# An antibody Fv against a DUF4160 domain

The target is a bacterial DUF4160 domain-containing protein. The site on it spans a set of strands, nearby loops and a helix.

Target sequence: MPTVLREKGYRFFFFSLDWQEPIHIHIERGDSYAKFWLNPISLARSKGFKSFELNEIYSIIESNQKLFEEKWHEHFSNKG

Starting Fv: VH: EVQLVESGGGLIQPGGSLRLSCAASGLTISRDAMHWVRQAPGKGLEWVSVLWTEGDSYYADSVKGRFTISRNNSKNTLYLQMNSLRAEDTAIYYCARSINSYLDSWGQGTLVTVSS VL: DIQMTQSPSSVSASVGDRVTITCRASQGINSKVAWYQQKPGKAPQLLIYAASNLYSGVPPRFSGSGSGTDFTLTITSLQPEDFASYYCQQYYNFLSLTFGGGTKVEIK

A model of the two together, with the target as the first chain:
């Protein structure tokens, strides 16, 4: 599960079997978890995060969307 | 072509319950964020609720704890369960779809009237 | 919640007039504002997203502008079919959308 970015205590990462779904990113901090689609950026699901934390995560994803897309393609093209 | 068709509105007494339906065609309801927006007679638009693609829901404070948004993927239908209805819930209720959090497709609405 | 203060509440204008409607957010919203048209007895329809982008099929007499907290919808040559109510809406807080109070455009 490669880490793509760490910011404000959030860990942004991919799961190894994610290639079968549309492009997305997972987020964890402590026991809290979220999943966001990347194109377009949209919440998929969340557990434990408060609304202000999800808005903060959205802003980080928006600022790093190109990086996350590049890392997605690098990660899953290397698995083929 | 996206089409959203609401149903289930009607007259109900205060304290009652009602379930609205929104049948969708031209989109897969589980792949887009789905919303309810209401408009009291002669008033402006008020956002009510959103259901995100993998099941998380959020609500306006005015309805939180009383309304529940849900869907049935096999019927491609969105629902709004409204409990403990109040006179201020009287409105036309629209369902709407967003891809980028703005509402690009709207139904024609269903009227809910809450009065004695 | 992010408050959207829309003005004027109504305007009366003639065919061919330029109409300007403004919307002020209670905080910066990174141009995440949409504008909707609602004709009498009909559902709202999207006109503008991201402050200035025309939605597909919207006539070019409609335009949006603004940044930060101040946003504007302009109709450059009012037509009879533009008699409607107009609403701004922020989607910066995507977990709690909010609308402006609306502007009713009446054709003299």
């Amino acid at each position: 599960m490669p880490t793509v970015l760490r910011e404000k205590g959030y860990r942004f990462f991919f799961f190894s079997l994610d290639w079968q779904e549309p492009i997305h990113i997972h987020i964890e901090r402590g026991d809290s978890y979220a999943k966001f689609w990347l194109n377009p950026i949209s919440l998929a699901r969340s557990k434990g995060f408060k609304s202000f934390e999800l808005n903060e995560i959205y802003s980080i994803i928006e600022s790093n969307q190109k990086l996350f897309e590049e890392k997605w393609h690098e990660h899953f093209s290397n698995k083929g | 072509e996206v089409q959203l068709v609401e149903s289930g509105g009607g007259l109900i007494q205060p304290g009652g319950s009602l379930r609205l339906s929104c049948a969708a065609s031209g989109l897969t309801i589980s792949r887009d964020a789905m919303h309810w927006v209401r408009q009291a007679p002669g008033k402006g638009l008020e956002w009510v609720s959103v259901l995100w693609t993998e099941g998380d829901s959020y609500y306006a404070d005015s309805v939180k704890g009383r309304f529940t948004i849900s869907r049935n993927n096999s019927k491609n239908t969105l629902y709004l369960q409204m409990n403990s209805l109040r006179a201020e819930d009287t409105a036309i209720y629209y369902c709407a779809r967003s891809i980028n959090s703005y509402l690009d497709s709207w139904g024609q609405g269903t009227l809910v009237t809450v009065s004695s | 919640d992010i408050q959207m203060t829309q003005s004027p509440s109504s305007v009366s204008a003639s065919v061919g007039d330029r109409v300007t409607i403004t919307c002020r957010a209670s905080q910066g919203i990174n141009s995440k504002v949409a504008w909707y048209q609602q004709k009498p007895g009909k559902a709202p329809q999207l006109l503008i997203y991201a402050a200035s982008n025309l939605y597909s099929g919207v006539p070019p007499r409609f335009s949006g502008s603004g940044s930060g907290t101040d946003f504007t919808l302009t109709i450059t040559s009012l037509q009879p079919e533009d008699f409607a109510s107009y609403y701004c809406q922020q989607y910066y807080n995507f977990l709690s959308l909010t609308f402006g109070g609306g502007t009713k455009v009446e054709i003299k």

Every structure and binding effect described here came from computation, not experiment. Binder residues carry the prefix VH or VL, numbered sequentially along each chain, and unprefixed residues belong to the target.

Initially, CDR-H2 faced the strand residues K35, W37 and L43 to S46, and CDR-H3 reached the loop at P40. VL met the helix from S51 to E62. Each trial mutated the incumbent, the best design so far, and was compared with it.

## CDR-H2 on the strands, CDR-L3 on the helix

Trial 1 made VH T53→N / VL F94→L. The threonine had hydrogen-bonded to W37, and the phenylalanine had lain against F36, L43, L54, N55 and Y58. Predicted binding was much weaker, with no reliable pose. Leucine may have underfilled that largely hydrophobic patch, though either mutation could have been responsible.

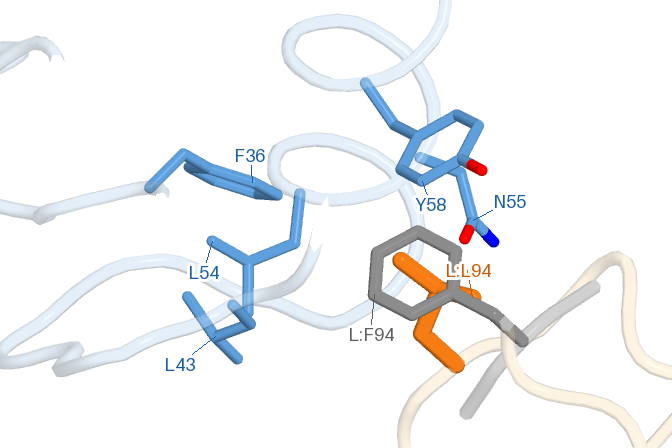
VL F94→L beside F36, L43, L54, N55 and Y58, with the old side chain gray, the new one orange and target residues blue. Dashes in these pictures mark polar contacts in a single prediction; the text counts only contacts that most of the models share.

Trial 2 made VH W52→F / VL Y55→Q. The tryptophan had rested on L43, while the tyrosine had no lasting contact. Computed binding went up, and this became the incumbent. VH F52 still met L43, VL Q55 stayed clear of the target, and VH E54 stopped touching W37. A smaller ring may have fitted better, but the contacts did not explain the gain.

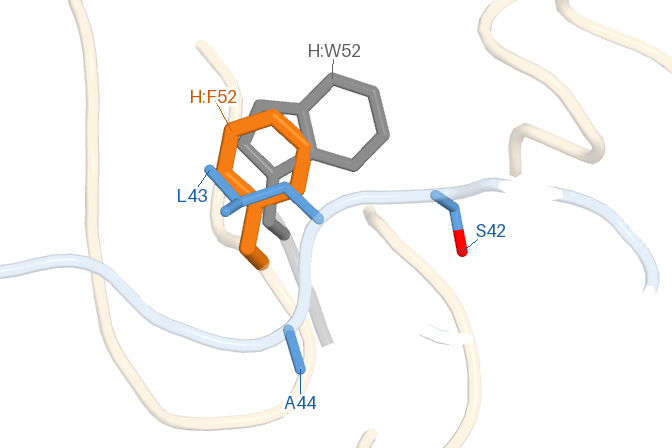
VH W52→F near S42, L43 and A44.

Trial 3, VH F52→D / VH G55→A, replaced the ring on L43 and a glycine that grazed A44. It ranked far worse, and its placement was uncertain. A charge beside leucine is costly, and alanine may have strained the loop.

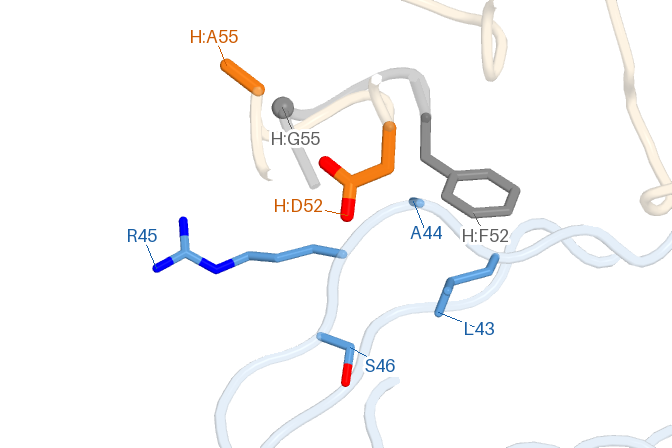
VH F52→D / VH G55→A near L43, A44, R45 and S46.

Trial 4 made VH E54→Y / VL F94→S. The glutamate, though near the like-charged E21, had formed salt bridges with K35 and R45 and a backbone hydrogen bond with A44. The phenylalanine had covered the patch around F36. The modelled interaction got much weaker, leaving no dependable pose. Both charge pairing and hydrophobic burial had probably suffered.

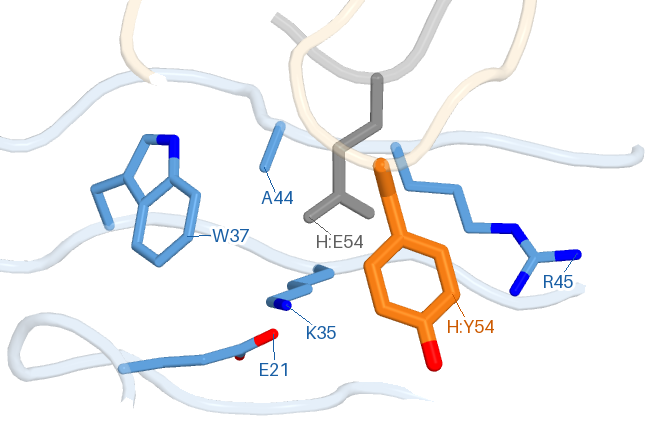
VH E54→Y among E21, K35, W37, A44 and R45.

Trial 5, VH F52→N / VH E54→M, changed the partner of L43 and the acid paired with K35 and R45. Computed binding fell steeply, and no pose was convincing. Methionine cannot form salt bridges, and asparagine likely offered L43 too little nonpolar surface.

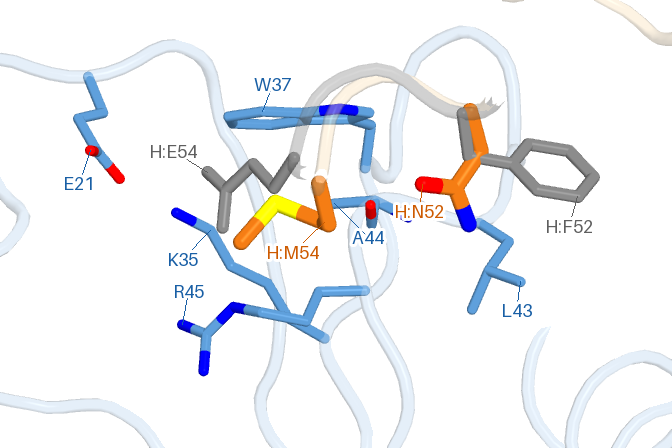
VH F52→N / VH E54→M laid onto the earlier pose, near K35, L43 and R45.

Trial 6 made VH F52→G / VL N93→S / VL F94→L. The old residues had respectively rested on L43, brushed N55 and covered the F36 patch. This variant was expected to be a much weaker binder and could not be placed reliably. Removing both rings plausibly stripped away too much hydrophobic contact.

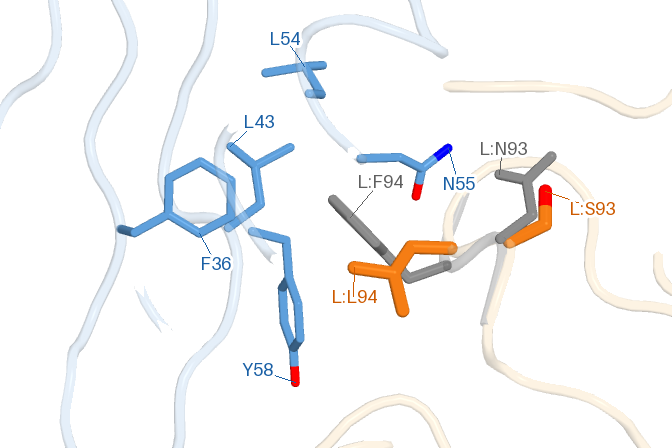
VL N93→S / VL F94→L laid onto the earlier pose, near F36, L54, N55 and Y58.

## The P40 loop, the strand edge and the helix

Trial 7, VH N100→P / VL N93→G, replaced asparagines that lightly touched P40 and I41, and N55, respectively. It ranked far worse. The proline grazed I41 and S42, and the glycine S51 and N55. VL Y92 gained contact with N55, while VL L95 lost S51. Proline restricts a backbone and glycine loosens it, so altered loop shapes may have been the cause.

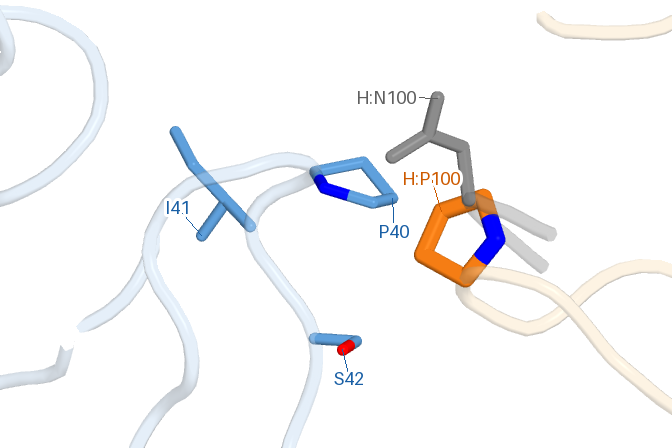
VH N100→P near P40, I41 and S42.

Trial 8 made VH E54→D / VL L95→M, changing the partner of K35 and R45 and a leucine lying against S51 and L54. Predicted binding was far weaker, without a trustworthy pose. Aspartate keeps the charge but may have fallen short of its partners, and flexible methionine may have fitted the helix less snugly.

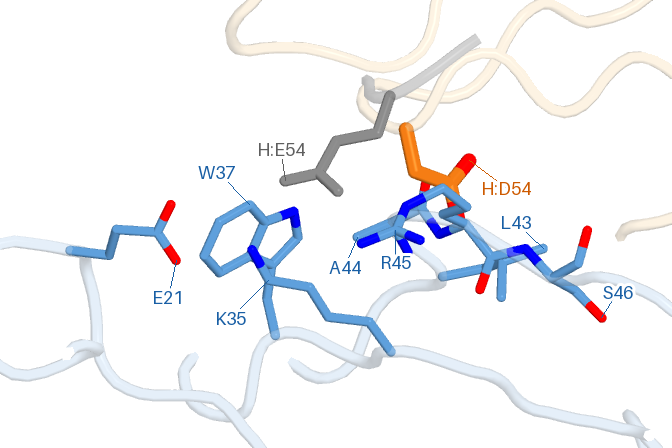
VH E54→D laid onto the earlier pose, near E21, K35 and R45.

Trial 9 made VH E54→L / VH D56→M / VL L95→P. Beside the salt-bridging glutamate, the aspartate had touched R45 and hydrogen-bonded to the S46 backbone. The leucine had met S51 and L54. Computed binding dropped sharply, and the pose was unresolved. No acid remained to face K35 and R45, a likely cost, and proline may have distorted CDR-L3.

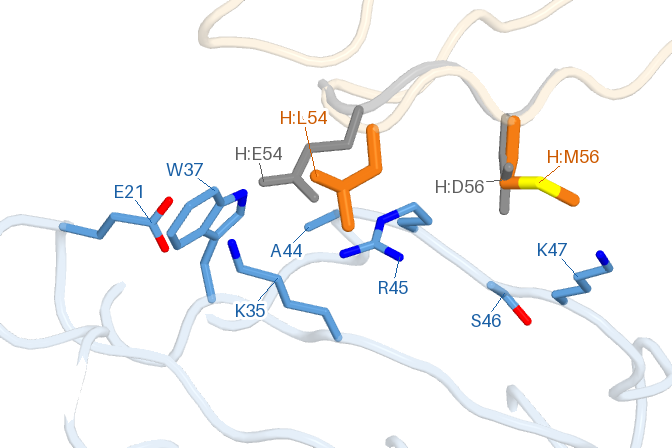
VH E54→L / VH D56→M laid onto the earlier pose, near K35, R45 and S46.

Trial 10, VH F52→L / VH N100→Y, replaced the ring on L43 and the asparagine skimming P40 and I41. The modelled interaction got weaker. The leucine kept L43 and the tyrosine lay against P40, but R45 switched its salt bridge from VH E54 to VH D56. VL F94 lost N55 and VL L95 lost S51, suggesting a less favorable seating overall.

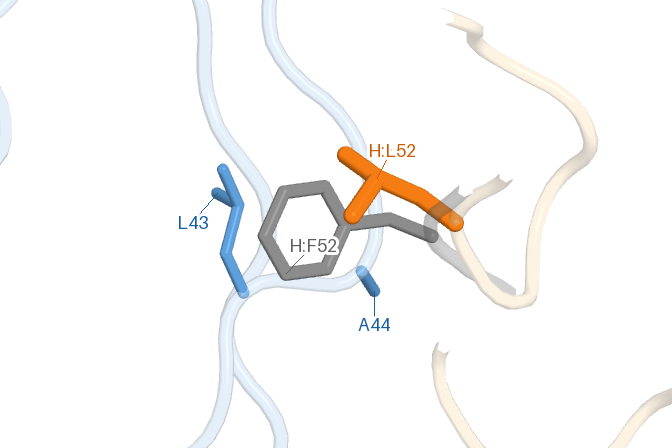
VH F52→L near L43 and A44.

## Around N55, W37 and R45

Trial 11 made VL Y92→W / VL F94→L. The tyrosine had brushed N55 and S59, and the phenylalanine had covered the F36 patch. It ranked worse. The tryptophan gained packing and a backbone hydrogen bond with N55, but the leucine retained only F36. The salt bridges from VL K32 to E62 and VH E54 to R45 disappeared, although VH D56 paired with R45. The new contacts apparently did not repay these losses.

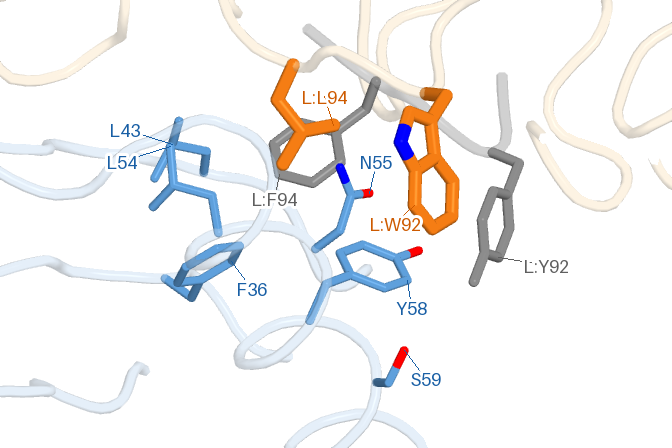
VL Y92→W / VL F94→L near F36, L43, L54, N55 and Y58.

Trial 12, VH T53→N / VL Y92→S, altered the hydrogen-bond partner of W37 and the tyrosine near N55 and S59. Predicted binding was weaker. The asparagine kept the bond and also pressed against W37, while the serine grazed only N55. These contacts gave no clear reason for the decline.

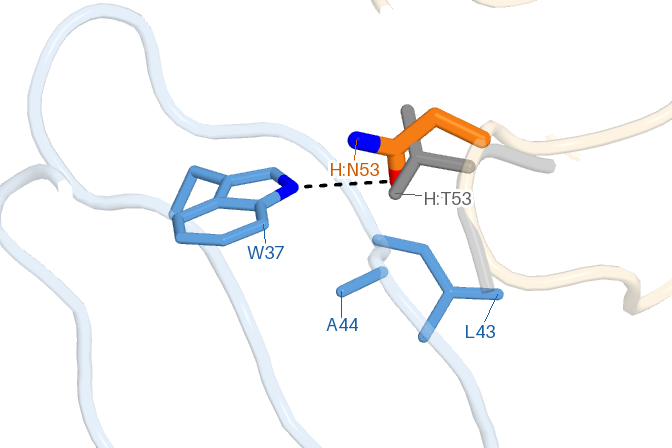
VH T53→N near W37, L43 and A44.

Trial 13 made VH D56→W / VL N93→H. The aspartate had lain along R45 and S46, and the asparagine had just reached N55. Computed binding went down a long way. Yet the tryptophan preserved the contacts, including the bond to the S46 backbone, and histidine settled against N55. The added bulk may have been awkward, but the contacts did not show why.

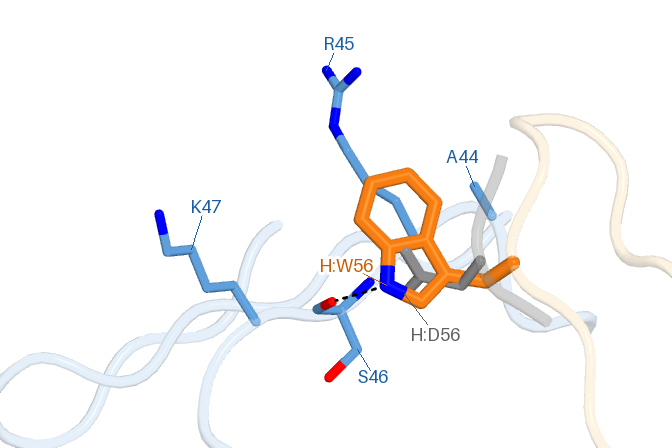
VH D56→W near A44, R45, S46 and K47.

Trial 14, VH T53→V / VL K32→V, replaced the hydroxyl bonded to W37 and a lysine that touched Y58 and paired with E62. It ranked far worse and yielded no secure pose. Valine can supply neither polar interaction, which probably mattered.

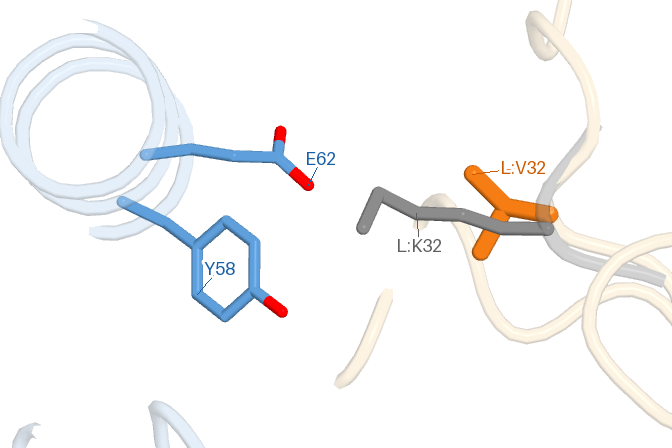
VL K32→V laid onto the earlier pose, near Y58 and E62.

## The rim of the site

Trial 15 made VH Y58→Q / VH N100→Y. The tyrosine had skimmed L43, S46 and L54, and the asparagine P40 and I41. The variant was expected to be a weaker binder. The glutamine made no lasting contact, while the new tyrosine rested on P40. As in trial 10, a ring there brought no net gain, and the ring lost from VH position 58 may have been useful.

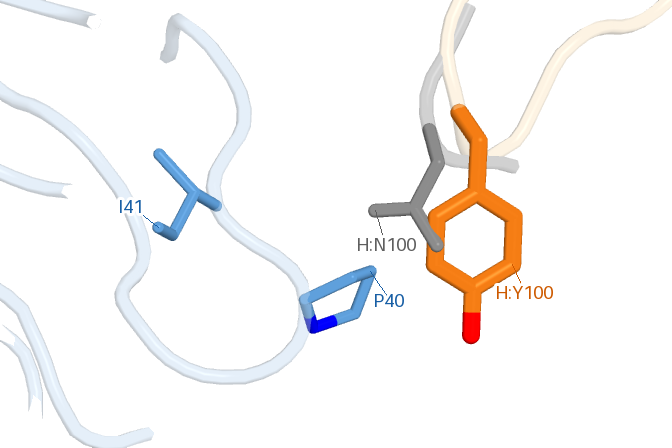
VH N100→Y near P40 and I41.

Trial 16, VH T53→V / VL Y92→Q, changed the threonine bonded to W37 and the tyrosine brushing N55 and S59. The modelled interaction weakened. Valine touched W37 without a hydrogen bond, a plausible cost. Glutamine kept the light contacts, and VL F94 gained a backbone bond to N55. Since VH V53 allowed a pose here, losing VL K32 probably contributed in trial 14.

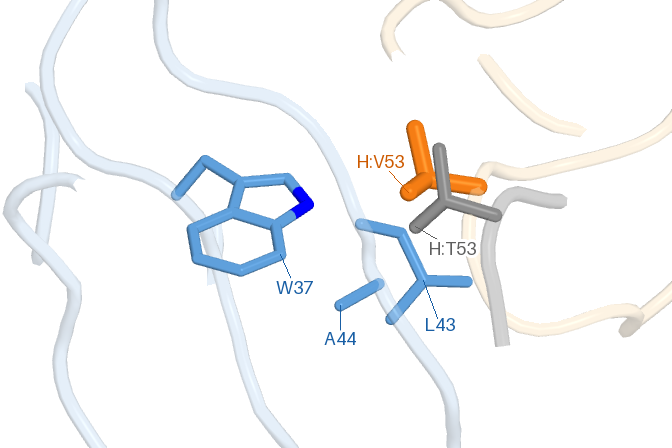
VH T53→V near W37, L43 and A44.

Trial 17 made VH N100→Q / VH Y102→R / VL Y92→K. The asparagine had grazed P40 and I41, VH Y102 had no steady partner, and VL Y92 had brushed N55 and S59. Predicted binding was stronger, making this the incumbent. Glutamine packed against P40, arginine made no lasting contact, and lysine grazed N55. VL F94 gained a backbone bond to N55. Glutamine's reach or added positive charge facing a site containing E62 may have helped, but no mutation was isolated.

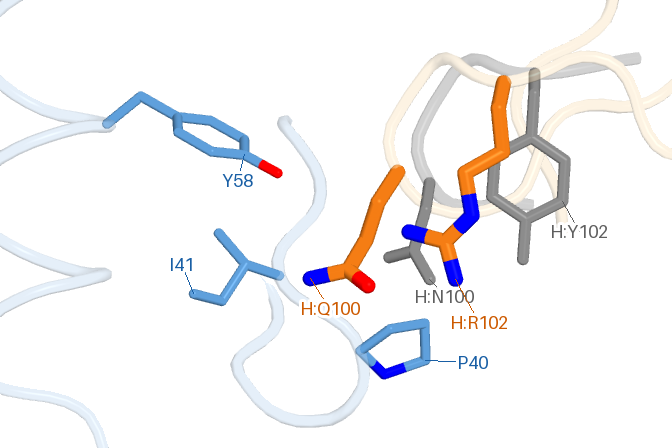
VH N100→Q / VH Y102→R with P40, I41 and Y58.

Trial 18, VH D56→P / VH S57→T, replaced the aspartate on R45 and S46 and a serine with no steady contact. It ranked better and became the incumbent. Proline gave up the bond to S46 but lay along L43, A44, R45 and S46, while threonine stayed off the target. The compact ring may have fitted the strand and stiffened the loop in a way methionine and tryptophan could not.

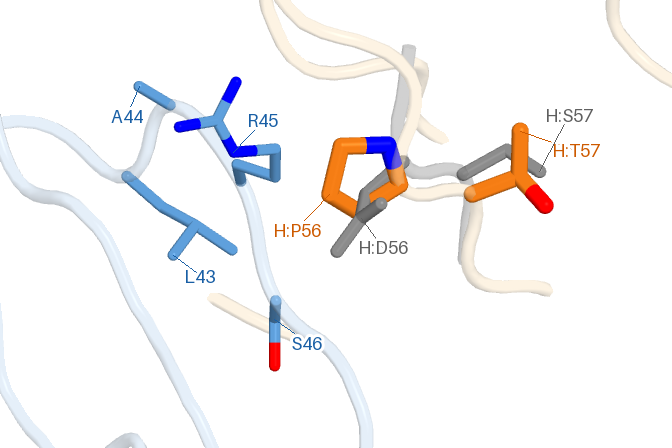
VH D56→P / VH S57→T near L43, A44, R45 and S46.

## What the target wants

The best design came from trial 18. It carried VH W52→F / D56→P / S57→T / N100→Q / Y102→R and VL Y55→Q / Y92→K, and ranked far better than the start, with a confidently predicted interface.

Final Fv: VH: EVQLVESGGGLIQPGGSLRLSCAASGLTISRDAMHWVRQAPGKGLEWVSVLFTEGPTYYADSVKGRFTISRNNSKNTLYLQMNSLRAEDTAIYYCARSIQSRLDSWGQGTLVTVSS VL: DIQMTQSPSSVSASVGDRVTITCRASQGINSKVAWYQQKPGKAPQLLIYAASNLQSGVPPRFSGSGSGTDFTLTITSLQPEDFASYYCQQYKNFLSLTFGGGTKVEIK

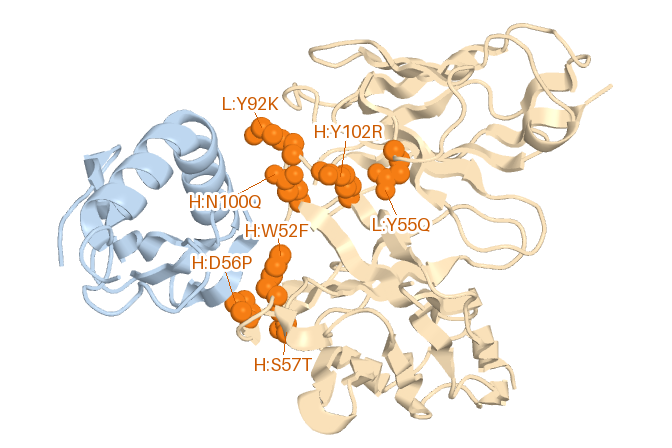
The final complex, with the target pale blue, the binder pale orange and side chains differing from the start as orange spheres.

Because mutations always came in groups, each preference is an inference. Along the strands, the predictions favor an aromatic VH F52 on L43, a hydrogen-bonding VH T53 at W37, a full-length acid, VH E54, for K35 and R45, and a compact VH P56 along L43 to S46. At P40 they favor VH Q100 over tyrosine or proline.

On the helix side, they favor the ring of VL F94 in the patch around F36, L54 and Y58, flanked by polar VL N93 at N55 and aliphatic VL L95 at S51 and L54, with VL K32 pairing with E62. They argue against shortening or neutralizing VH E54, giving up the ring at VH position 52 or VL position 94, and adding bulky rings at the rim merely to gain contact.